# Side-chain swaps in an antibody Fv against a UPF0235 protein

The starting design was an antibody Fv of 223 residues, directed at the UPF0235 protein Ga0061063_1888 from Pseudomonadota. Every structure and binding effect described here was computed, and none was measured.

Target sequence: MKTWLAVQDGTLRITLYVQPGARKTELAGEHDGALKIRLAAPPVDGKANAALVLWLAEALGVPRRCVCLVSGERSRNKLLVVDAPITADEVVARLAG

Starting design: VH: QVQLQESGPGLVKPSETLSLTCTVSGFSLTSFGYHWVRQAPGKGLEWLGVILDDGSTKYNTPFTSRLTISVDTSKNQFSLKLSSVTAADTAVYYCARQVSENILHWGQGTLVTVSS VL: EIVLTQSPDFQSVTPKEKVTITCRASQSVGRYLHWYQQKPDQSPKLLIKHATYLLSGIPSRFSGSGSGTDFTLTINSLEAEDAATYYCQQNNSDLWTFGQGTKLEIK

In silico complex, binder last:
Amino acid sequence: MKTWLAVQDGTLRITLYVQPGARKTELAGEHDGALKIRLAAPPVDGKANAALVLWLAEALGVPRRCVCLVSGERSRNKLLVVDAPITADEVVARLAG
Amino acid sequence: QVQLQESGPGLVKPSETLSLTCTVSGFSLTSFGYHWVRQAPGKGLEWLGVILDDGSTKYNTPFTSRLTISVDTSKNQFSLKLSSVTAADTAVYYCARQVSENILHWGQGTLVTVSS
Amino acid sequence: EIVLTQSPDFQSVTPKEKVTITCRASQSVGRYLHWYQQKPDQSPKLLIKHATYLLSGIPSRFSGSGSGTDFTLTINSLEAEDAATYYCQQNNSDLWTFGQGTKLEIK
Repeated sequence: MKTWLAVQDGTLRITLYVQPGARKTELAGEHDGALKIRLAAPPVDGKANAALVLWLAEALGVPRRCVCLVSGERSRNKLLVVDAPITADEVVARLAG
Repeated sequence: QVQLQESGPGLVKPSETLSLTCTVSGFSLTSFGYHWVRQAPGKGLEWLGVILDDGSTKYNTPFTSRLTISVDTSKNQFSLKLSSVTAADTAVYYCARQVSENILHWGQGTLVTVSS
Repeated sequence: EIVLTQSPDFQSVTPKEKVTITCRASQSVGRYLHWYQQKPDQSPKLLIKHATYLLSGIPSRFSGSGSGTDFTLTINSLEAEDAATYYCQQNNSDLWTFGQGTKLEIK
């Protein structure tokens, strides 16, 4: 079981540690139990959050409406929820595999 | 608890604009989308449209020329305007809150009658 | 537009019977099909999301199945409180649609 991934009420909860301002969006291991991501977006709150949501939806192959930022709007520590018909194993395969 | 309450006139004359407001307790623009759904007497549910958290809207095809959905974040309200109404627009109108990708919270509905 | 066609439109049923309601989509919606219950004079309530996932607080006698174009809602051992109209709904498209509804009444 990954420390950054939980299943609750038919949704997948993903804990991220985000570093904006990268040249390319890429996963960078784990940070304090969160999935660490370097994000190709300017260090401006609204743009970084929008870029993160879009990236995760594309990485998981789900519609954008299924991915929501629910905590950490102004923090590097972010909680995203994925409410789509995909499994925890599929998420791990697509993000860590 | 999230609660939604529709308000507006229960009677509208043909050719006028139907205008409704939904007041949301526990309103937050960090969630999702706000929908209008209607139900003509004795009939099924008809989706009208949505305003999303980024301010964009999507309207059901028959309503694209007549429907406006808007939000006032300072008042925790969103609204519906449907222009050029006819008797066919008589229905119970529901406002509804989308959580992630599903509607989980509905208002109690308000009947709007279109009649001379 | 994705049209959802439910069957039957109406069914009169005896308590403890098994009830099956179908929903057919005019084109594939994957598993982005959801079921709502609407009791008389009440707002709709989500029962099942993503074709098969039963929401918390919904009795286990309700179940859903299917993907693509053909979907089924099943009530195993109907209870009197289940008298309602049931709607399928899809959001595979950003133009959401509902089925026409299936009304269940208790004999």

Binder residues carry H: for the heavy chain or L: for the light chain, and residues without a prefix belong to the target. Numbering runs sequentially along each chain and follows no antibody scheme.

In the starting model, CDR-H3 reached both a helical stretch and a loop of the target. H:Glu101 formed a salt bridge with Arg65 in the helix, while H:Ser100 hydrogen-bonded to Asp83 in the loop. H:Phe32 rested on the strand residue Cys68. The light chain touched Arg65 and covered the loop residues Asp9, Gly10, Pro63 and Asp83 through Pro85.

## Trial 1: H:F32L + L:K49D

In the presence of H:F32L + L:K49D, predicted binding appeared greatly diminished relative to the starting design. H:Phe32, in CDR-H1, had leaned on Cys68. The framework residue L:Lys49 had formed a salt bridge with Asp83, hydrogen-bonded to the Asp9 backbone and touched Gly10.

The variant could not be placed reliably on the target. An aspartate facing Asp9 and Asp83 would plausibly be repelled, but the effects of the paired swaps could not be separated. Neither was kept.

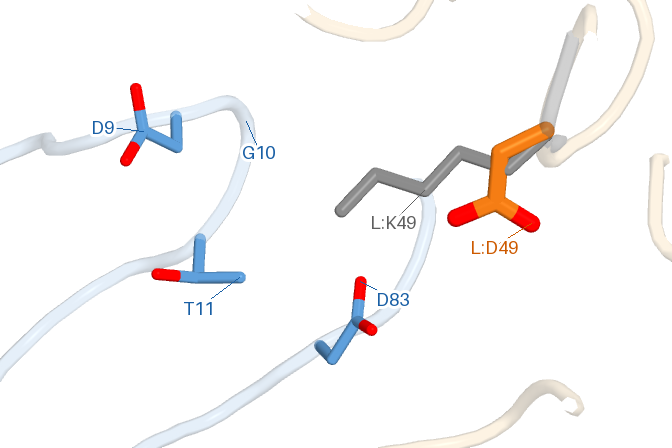
L:K49D is overlaid on the earlier pose near Asp9, Gly10, Thr11 and Asp83, with the old side chain gray, the new one orange and target residues blue. Each close-up shows one of several predicted models, with close polar atoms joined by dashes; the discussion ignores those that don't recur across predictions.

## Trial 2: L:Y32I + L:H50V

From what the model said, L:Y32I + L:H50V likely diminished binding severely. L:Tyr32 in CDR-L1 had lain against Pro63 and Pro85, and L:His50 in CDR-L2 against Asp83, Ala84 and Pro85.

Flat aromatic rings often stack well on proline, and branched aliphatic side chains may have fitted this surface poorly. No dependable pose emerged to check that idea, and the starting design remained the best design so far.

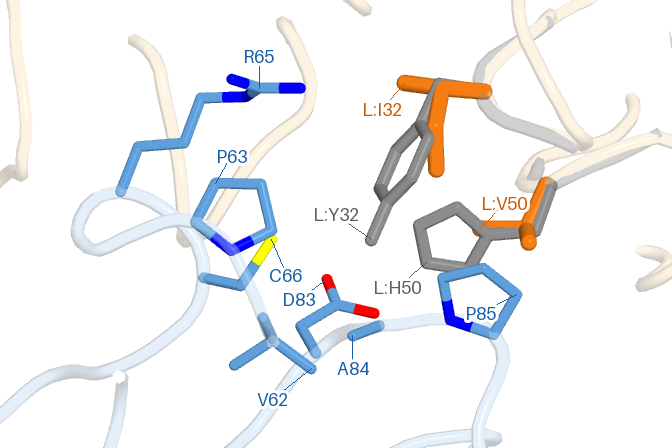
L:Y32I + L:H50V is overlaid on the earlier pose beside Pro63, Asp83, Ala84 and Pro85.

## Trial 3: L:Y32R

L:Y32R seemed to diminish predicted affinity sharply. The swap replaced the ring lying on Pro63 and Pro85 with a flexible, charged side chain, whose contacts the model left unresolved. Arginine probably covered the prolines less well, and its charge may have been unwelcome near Arg65. The tyrosine stayed.

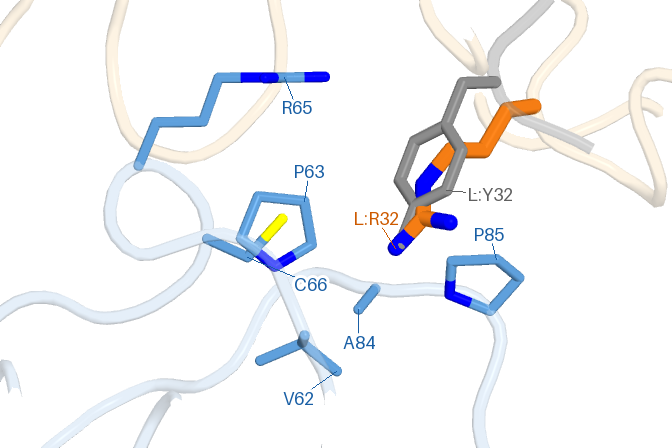
L:Y32R is shown with Pro63, Arg65, Cys66 and Pro85.

## Trial 4: L:K49S

In terms of predicted binding, L:K49S presumably made the binder far inferior to the best design so far, and it was discarded. Serine is neutral and too short to reproduce the lysine's links to Asp83 and the Asp9 backbone, and the variant found no convincing placement.

Unlike the aspartate in trial 1, serine added no negative charge. This suggested that losing the lysine was costly even without added repulsion.

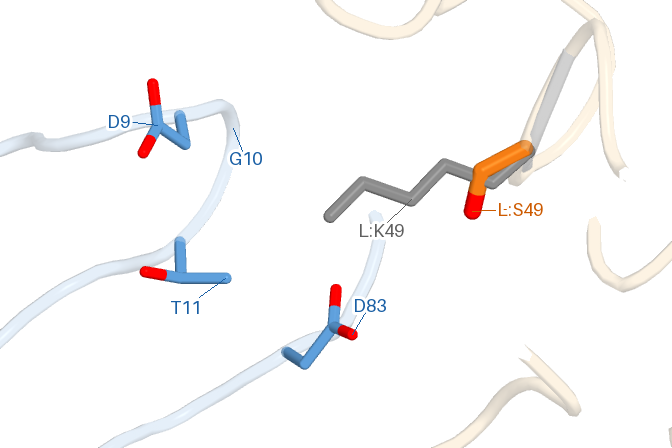
L:K49S is overlaid on the earlier pose next to Asp9, Gly10, Thr11 and Asp83.

## Trial 5: H:E101R + L:N91R

With H:E101R + L:N91R present, modelled binding appeared diminished. H:Glu101 had paired with Arg65 and touched Cys66, while L:Asn91 in CDR-L3 had lain against Arg65 and hydrogen-bonded to it through its own backbone.

Both swaps put positive charge at positions facing a target arginine, so repulsion was a reasonable explanation. The new pose was uncertain, however, and neither swap was tried alone. Both were dropped.

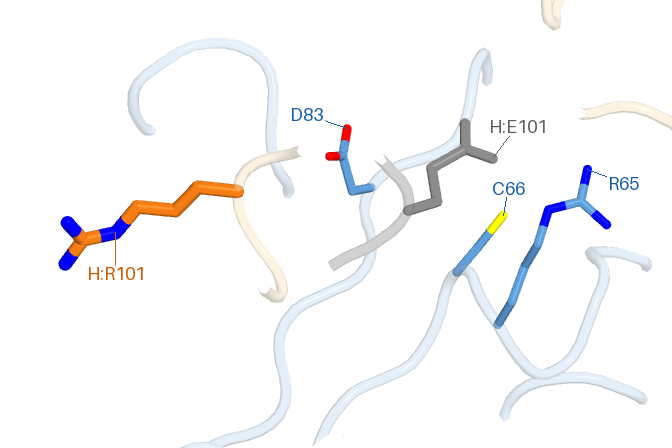
H:E101R is overlaid on the earlier pose with Arg65, Cys66 and Asp83.

## Trial 6: H:E101D

According to the model, H:E101D likely had no appreciable effect on binding. Aspartate kept the salt bridge to Arg65 and the contact with Cys66, though it no longer packed along Arg65 as glutamate had. Charge therefore seemed to matter more here than length. With nothing gained, the starting design stayed in place.

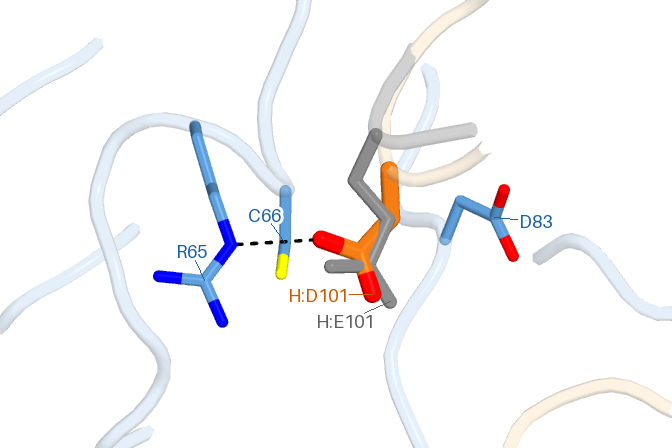
H:E101D is shown beside Arg65, Cys66 and Asp83.

## Trial 7: H:N102S + L:Y53K

H:N102S + L:Y53K seemed to enhance predicted affinity greatly. In CDR-H3, H:Asn102 had only grazed Asp83, whereas serine hydrogen-bonded to it through both backbone and side chain. In CDR-L2, L:Tyr53 had rested on Asp9 and Gly10 and bonded to the Gly10 backbone. Lysine kept the Gly10 contacts and also bonded to the backbones of Ala84 and Ile86. Nearby, the backbone of L:Ser56 gained a hydrogen bond to Asp9.

A lysine's flexible chain and ammonium tip suit exposed backbone carbonyls, and here it may have helped by bridging the target's loops. The small serine may have let CDR-H3 settle against Asp83. Their separate shares were unknown, and both entered the best design so far.

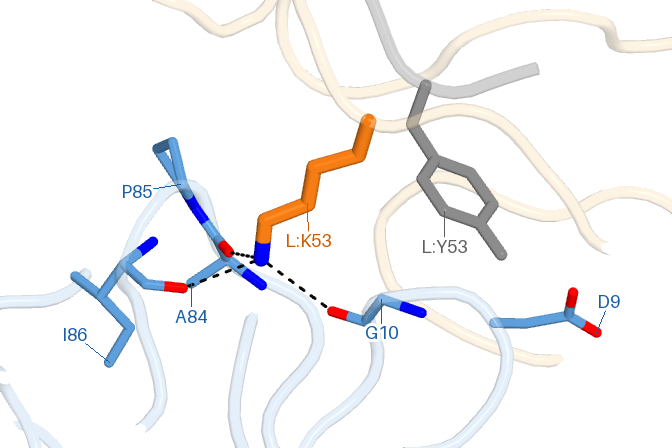
L:Y53K is shown with Asp9, Gly10, Ala84, Pro85 and Ile86.

## Trial 8: H:S100T

For computed binding to the target, H:S100T presumably made the binder superior to the best design so far. Threonine touched and hydrogen-bonded to Asp83 just as serine had, so the contacts did not explain the gain. Its branching methyl group may have steadied the hydroxyl in a useful orientation. The swap was carried forward.

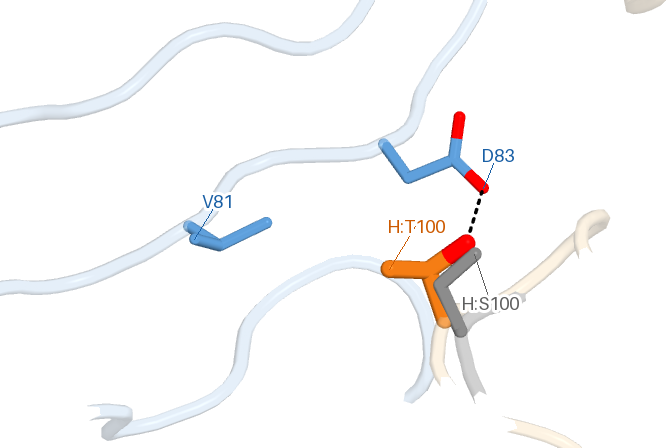
H:S100T is shown next to Val81 and Asp83.

## Trial 9: L:H50I

In the presence of L:H50I, predicted binding appeared much diminished. Histidine had lain along Asp83, Ala84 and Pro85, while the isoleucine variant gave no trustworthy complex.

Trial 2 had changed this position as part of a pair, but here it proved sensitive by itself. The loop seemed to favor histidine's thin, polar ring over hydrophobic bulk, and histidine was retained.

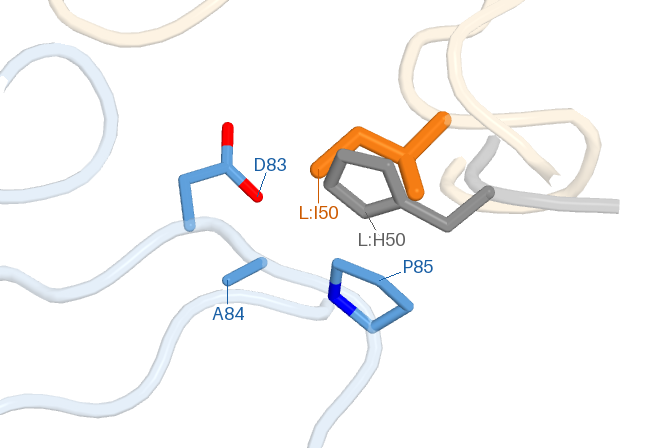
L:H50I is shown against Asp83, Ala84 and Pro85.

## Trial 10: L:K49Y + L:H50M

By the model's account, L:K49Y + L:H50M likely diminished binding by a wide margin. In the best design so far, L:Lys49 hydrogen-bonded to Thr11 besides engaging Asp9, Gly10 and Asp83, and L:His50 still lined Asp83 through Pro85.

The new residues could not be located on the target with confidence. Tyrosine lacks lysine's charge and methionine lacks histidine's ring, so either could have caused the loss, in keeping with trials 4 and 9. The pair was set aside.

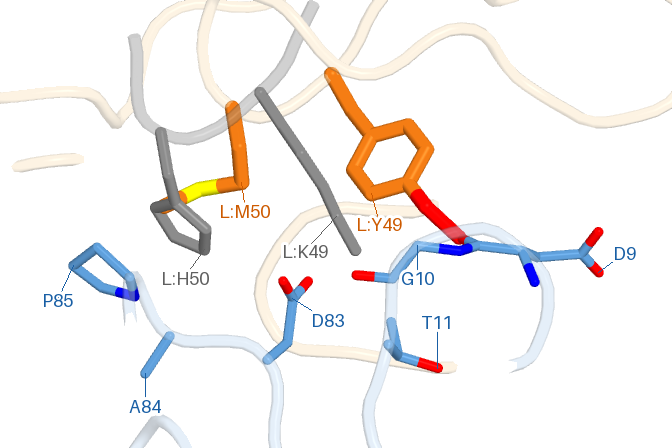
L:K49Y + L:H50M is shown with Asp9 through Thr11 and Asp83 through Pro85.

## Trial 11: H:F32Y + L:Y32F

H:F32Y + L:Y32F seemed to enhance computed affinity. H:Phe32 had by now been touching Arg65 and Cys68. Tyrosine gave up Cys68, stayed against Arg65 and added a hydrogen bond to its backbone. On the light chain, phenylalanine kept the tyrosine's contacts with Pro63, Cys66 and Pro85 and also reached Arg65.

In effect, one ring gained a hydroxyl near a backbone partner, while the other shed one over a largely nonpolar patch. Either change could have helped, and both were carried forward.

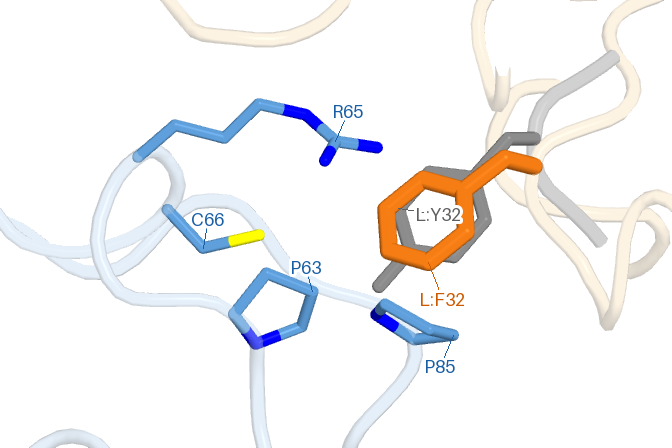
L:Y32F is shown among Pro63, Arg65, Cys66 and Pro85.

## Trial 12: H:T30R + H:T100Q

In terms of modelled binding, H:T30R + H:T100Q presumably left the binder far inferior to the best design so far. H:Thr30 in CDR-H1 had sat on the strand residues Cys68 and Val70, but arginine made no lasting contact. H:Gln100 touched Val81 and Asp83 without threonine's hydrogen bond to Asp83, and H:Tyr32 lost its hold on Arg65.

The longer side chains may have displaced the heavy-chain loops, although the blame could not be divided between them. Both threonines stayed.

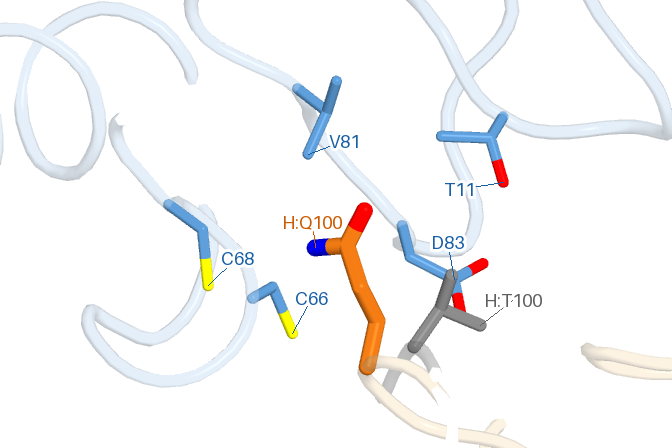
H:T100Q is shown with Thr11, Cys66, Cys68, Val81 and Asp83.

## Trial 13: H:S102T + H:I103L

With H:S102T + H:I103L in place, predicted binding appeared strongly diminished. The hydrogen bonds from H:Ser102 to Asp83 disappeared, and threonine held no consistent contact despite having a hydroxyl. H:Ile103 had only brushed Asp9, Thr11 and Asp83, and leucine found no stable partner either.

Position H:102 may have had room only for a very small side chain, which would also fit asparagine's marginal contact there. Alternatively, leucine may have reshaped the loop. Neither swap was kept.

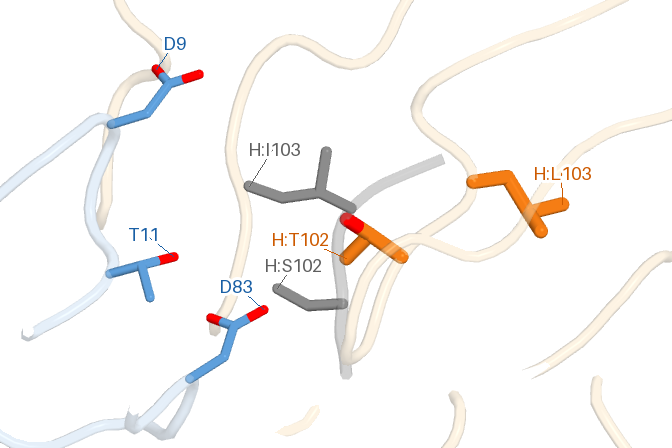
H:S102T + H:I103L is shown near Asp9, Thr11 and Asp83.

## Trial 14: L:L55F

From what the model said, L:L55F likely diminished binding heavily. L:Leu55 in CDR-L2 had rested against Asp9, whereas phenylalanine did not stay in touch with the target. The heavy chain also lost hydrogen bonds, from H:Tyr32 to the Arg65 backbone and from the H:Ser102 backbone to Asp83. These losses on the other chain suggested that the larger ring shifted how the Fv sat. Leucine was retained.

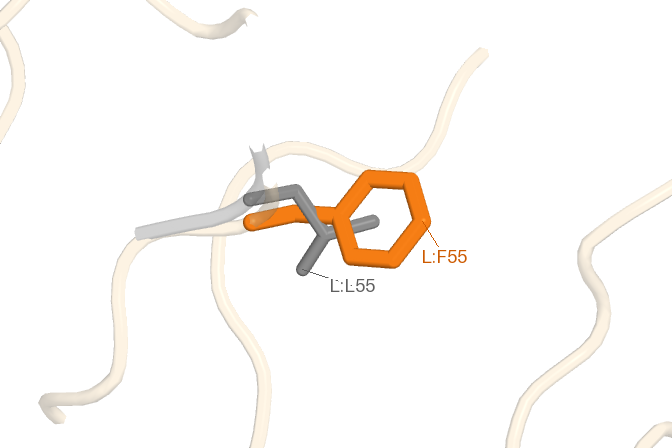
L:L55F is shown with the old binder overlaid on the new pose and no target residue near enough to draw.

## Trial 15: H:Y32S

H:Y32S seemed to leave predicted affinity roughly intact. Serine made no persistent target contact, so tyrosine's packing and hydrogen bond at Arg65 were gone, and L:Phe32 also stopped touching Arg65.

The contacts did not explain this tolerance, a reminder that a visible hydrogen bond need not contribute much. The result hinted that L:Y32F mattered more in trial 11, though that swap was never tried alone. Serine was not adopted.

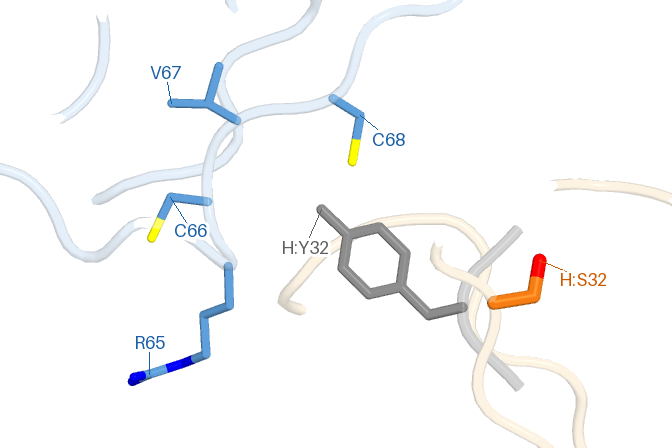
H:Y32S is shown beside Arg65, Cys66, Val67 and Cys68.

## The resulting design

The best design overall came from trial 11 and carried H:F32Y + H:S100T + H:N102S + L:Y32F + L:Y53K. It was predicted to bind far better than the start, and its interface was modelled with confidence.

Final design: VH: QVQLQESGPGLVKPSETLSLTCTVSGFSLTSYGYHWVRQAPGKGLEWLGVILDDGSTKYNTPFTSRLTISVDTSKNQFSLKLSSVTAADTAVYYCARQVTESILHWGQGTLVTVSS VL: EIVLTQSPDFQSVTPKEKVTITCRASQSVGRFLHWYQQKPDQSPKLLIKHATKLLSGIPSRFSGSGSGTDFTLTINSLEAEDAATYYCQQNNSDLWTFGQGTKLEIK

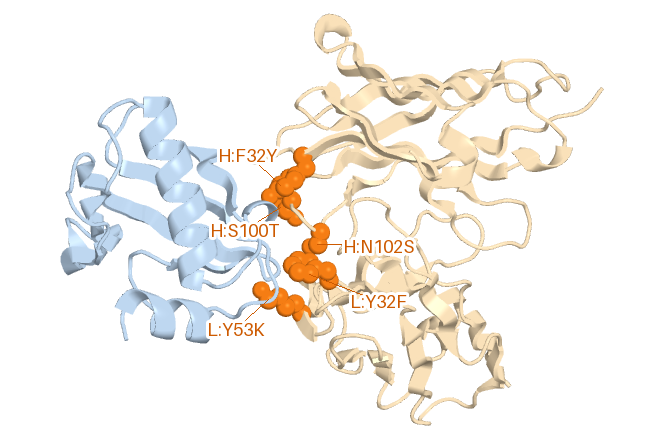
The whole final complex is shown with the target pale blue, the binder pale orange and the side chains that differ from the start as orange spheres.

## What this target wants from a binder

The predictions favor surrounding Asp83 with complementary partners: a long, positive lysine at L:49 and compact hydroxyl side chains in CDR-H3, with threonine preferred to serine at H:100. Serine at H:102 was favored together with lysine at L:53, which reached the backbones of Gly10, Ala84 and Ile86.

They also favor flat rings near the prolines, with histidine at L:50 along Asp83 through Pro85 and phenylalanine at L:32 over Pro63 and Pro85. Arg65 is matched about equally by glutamate or aspartate at H:101, while H:32 accepts either tyrosine or serine.

The clearest things to avoid are removing the lysine at L:49, replacing the rings at L:32 or L:50 with non-aromatic side chains, and enlarging L:Leu55 to phenylalanine. On the less direct evidence of paired swaps, the predictions also disfavor positive charges facing Arg65 and bulkier side chains in place of H:Thr30, H:Thr100 or H:Ser102.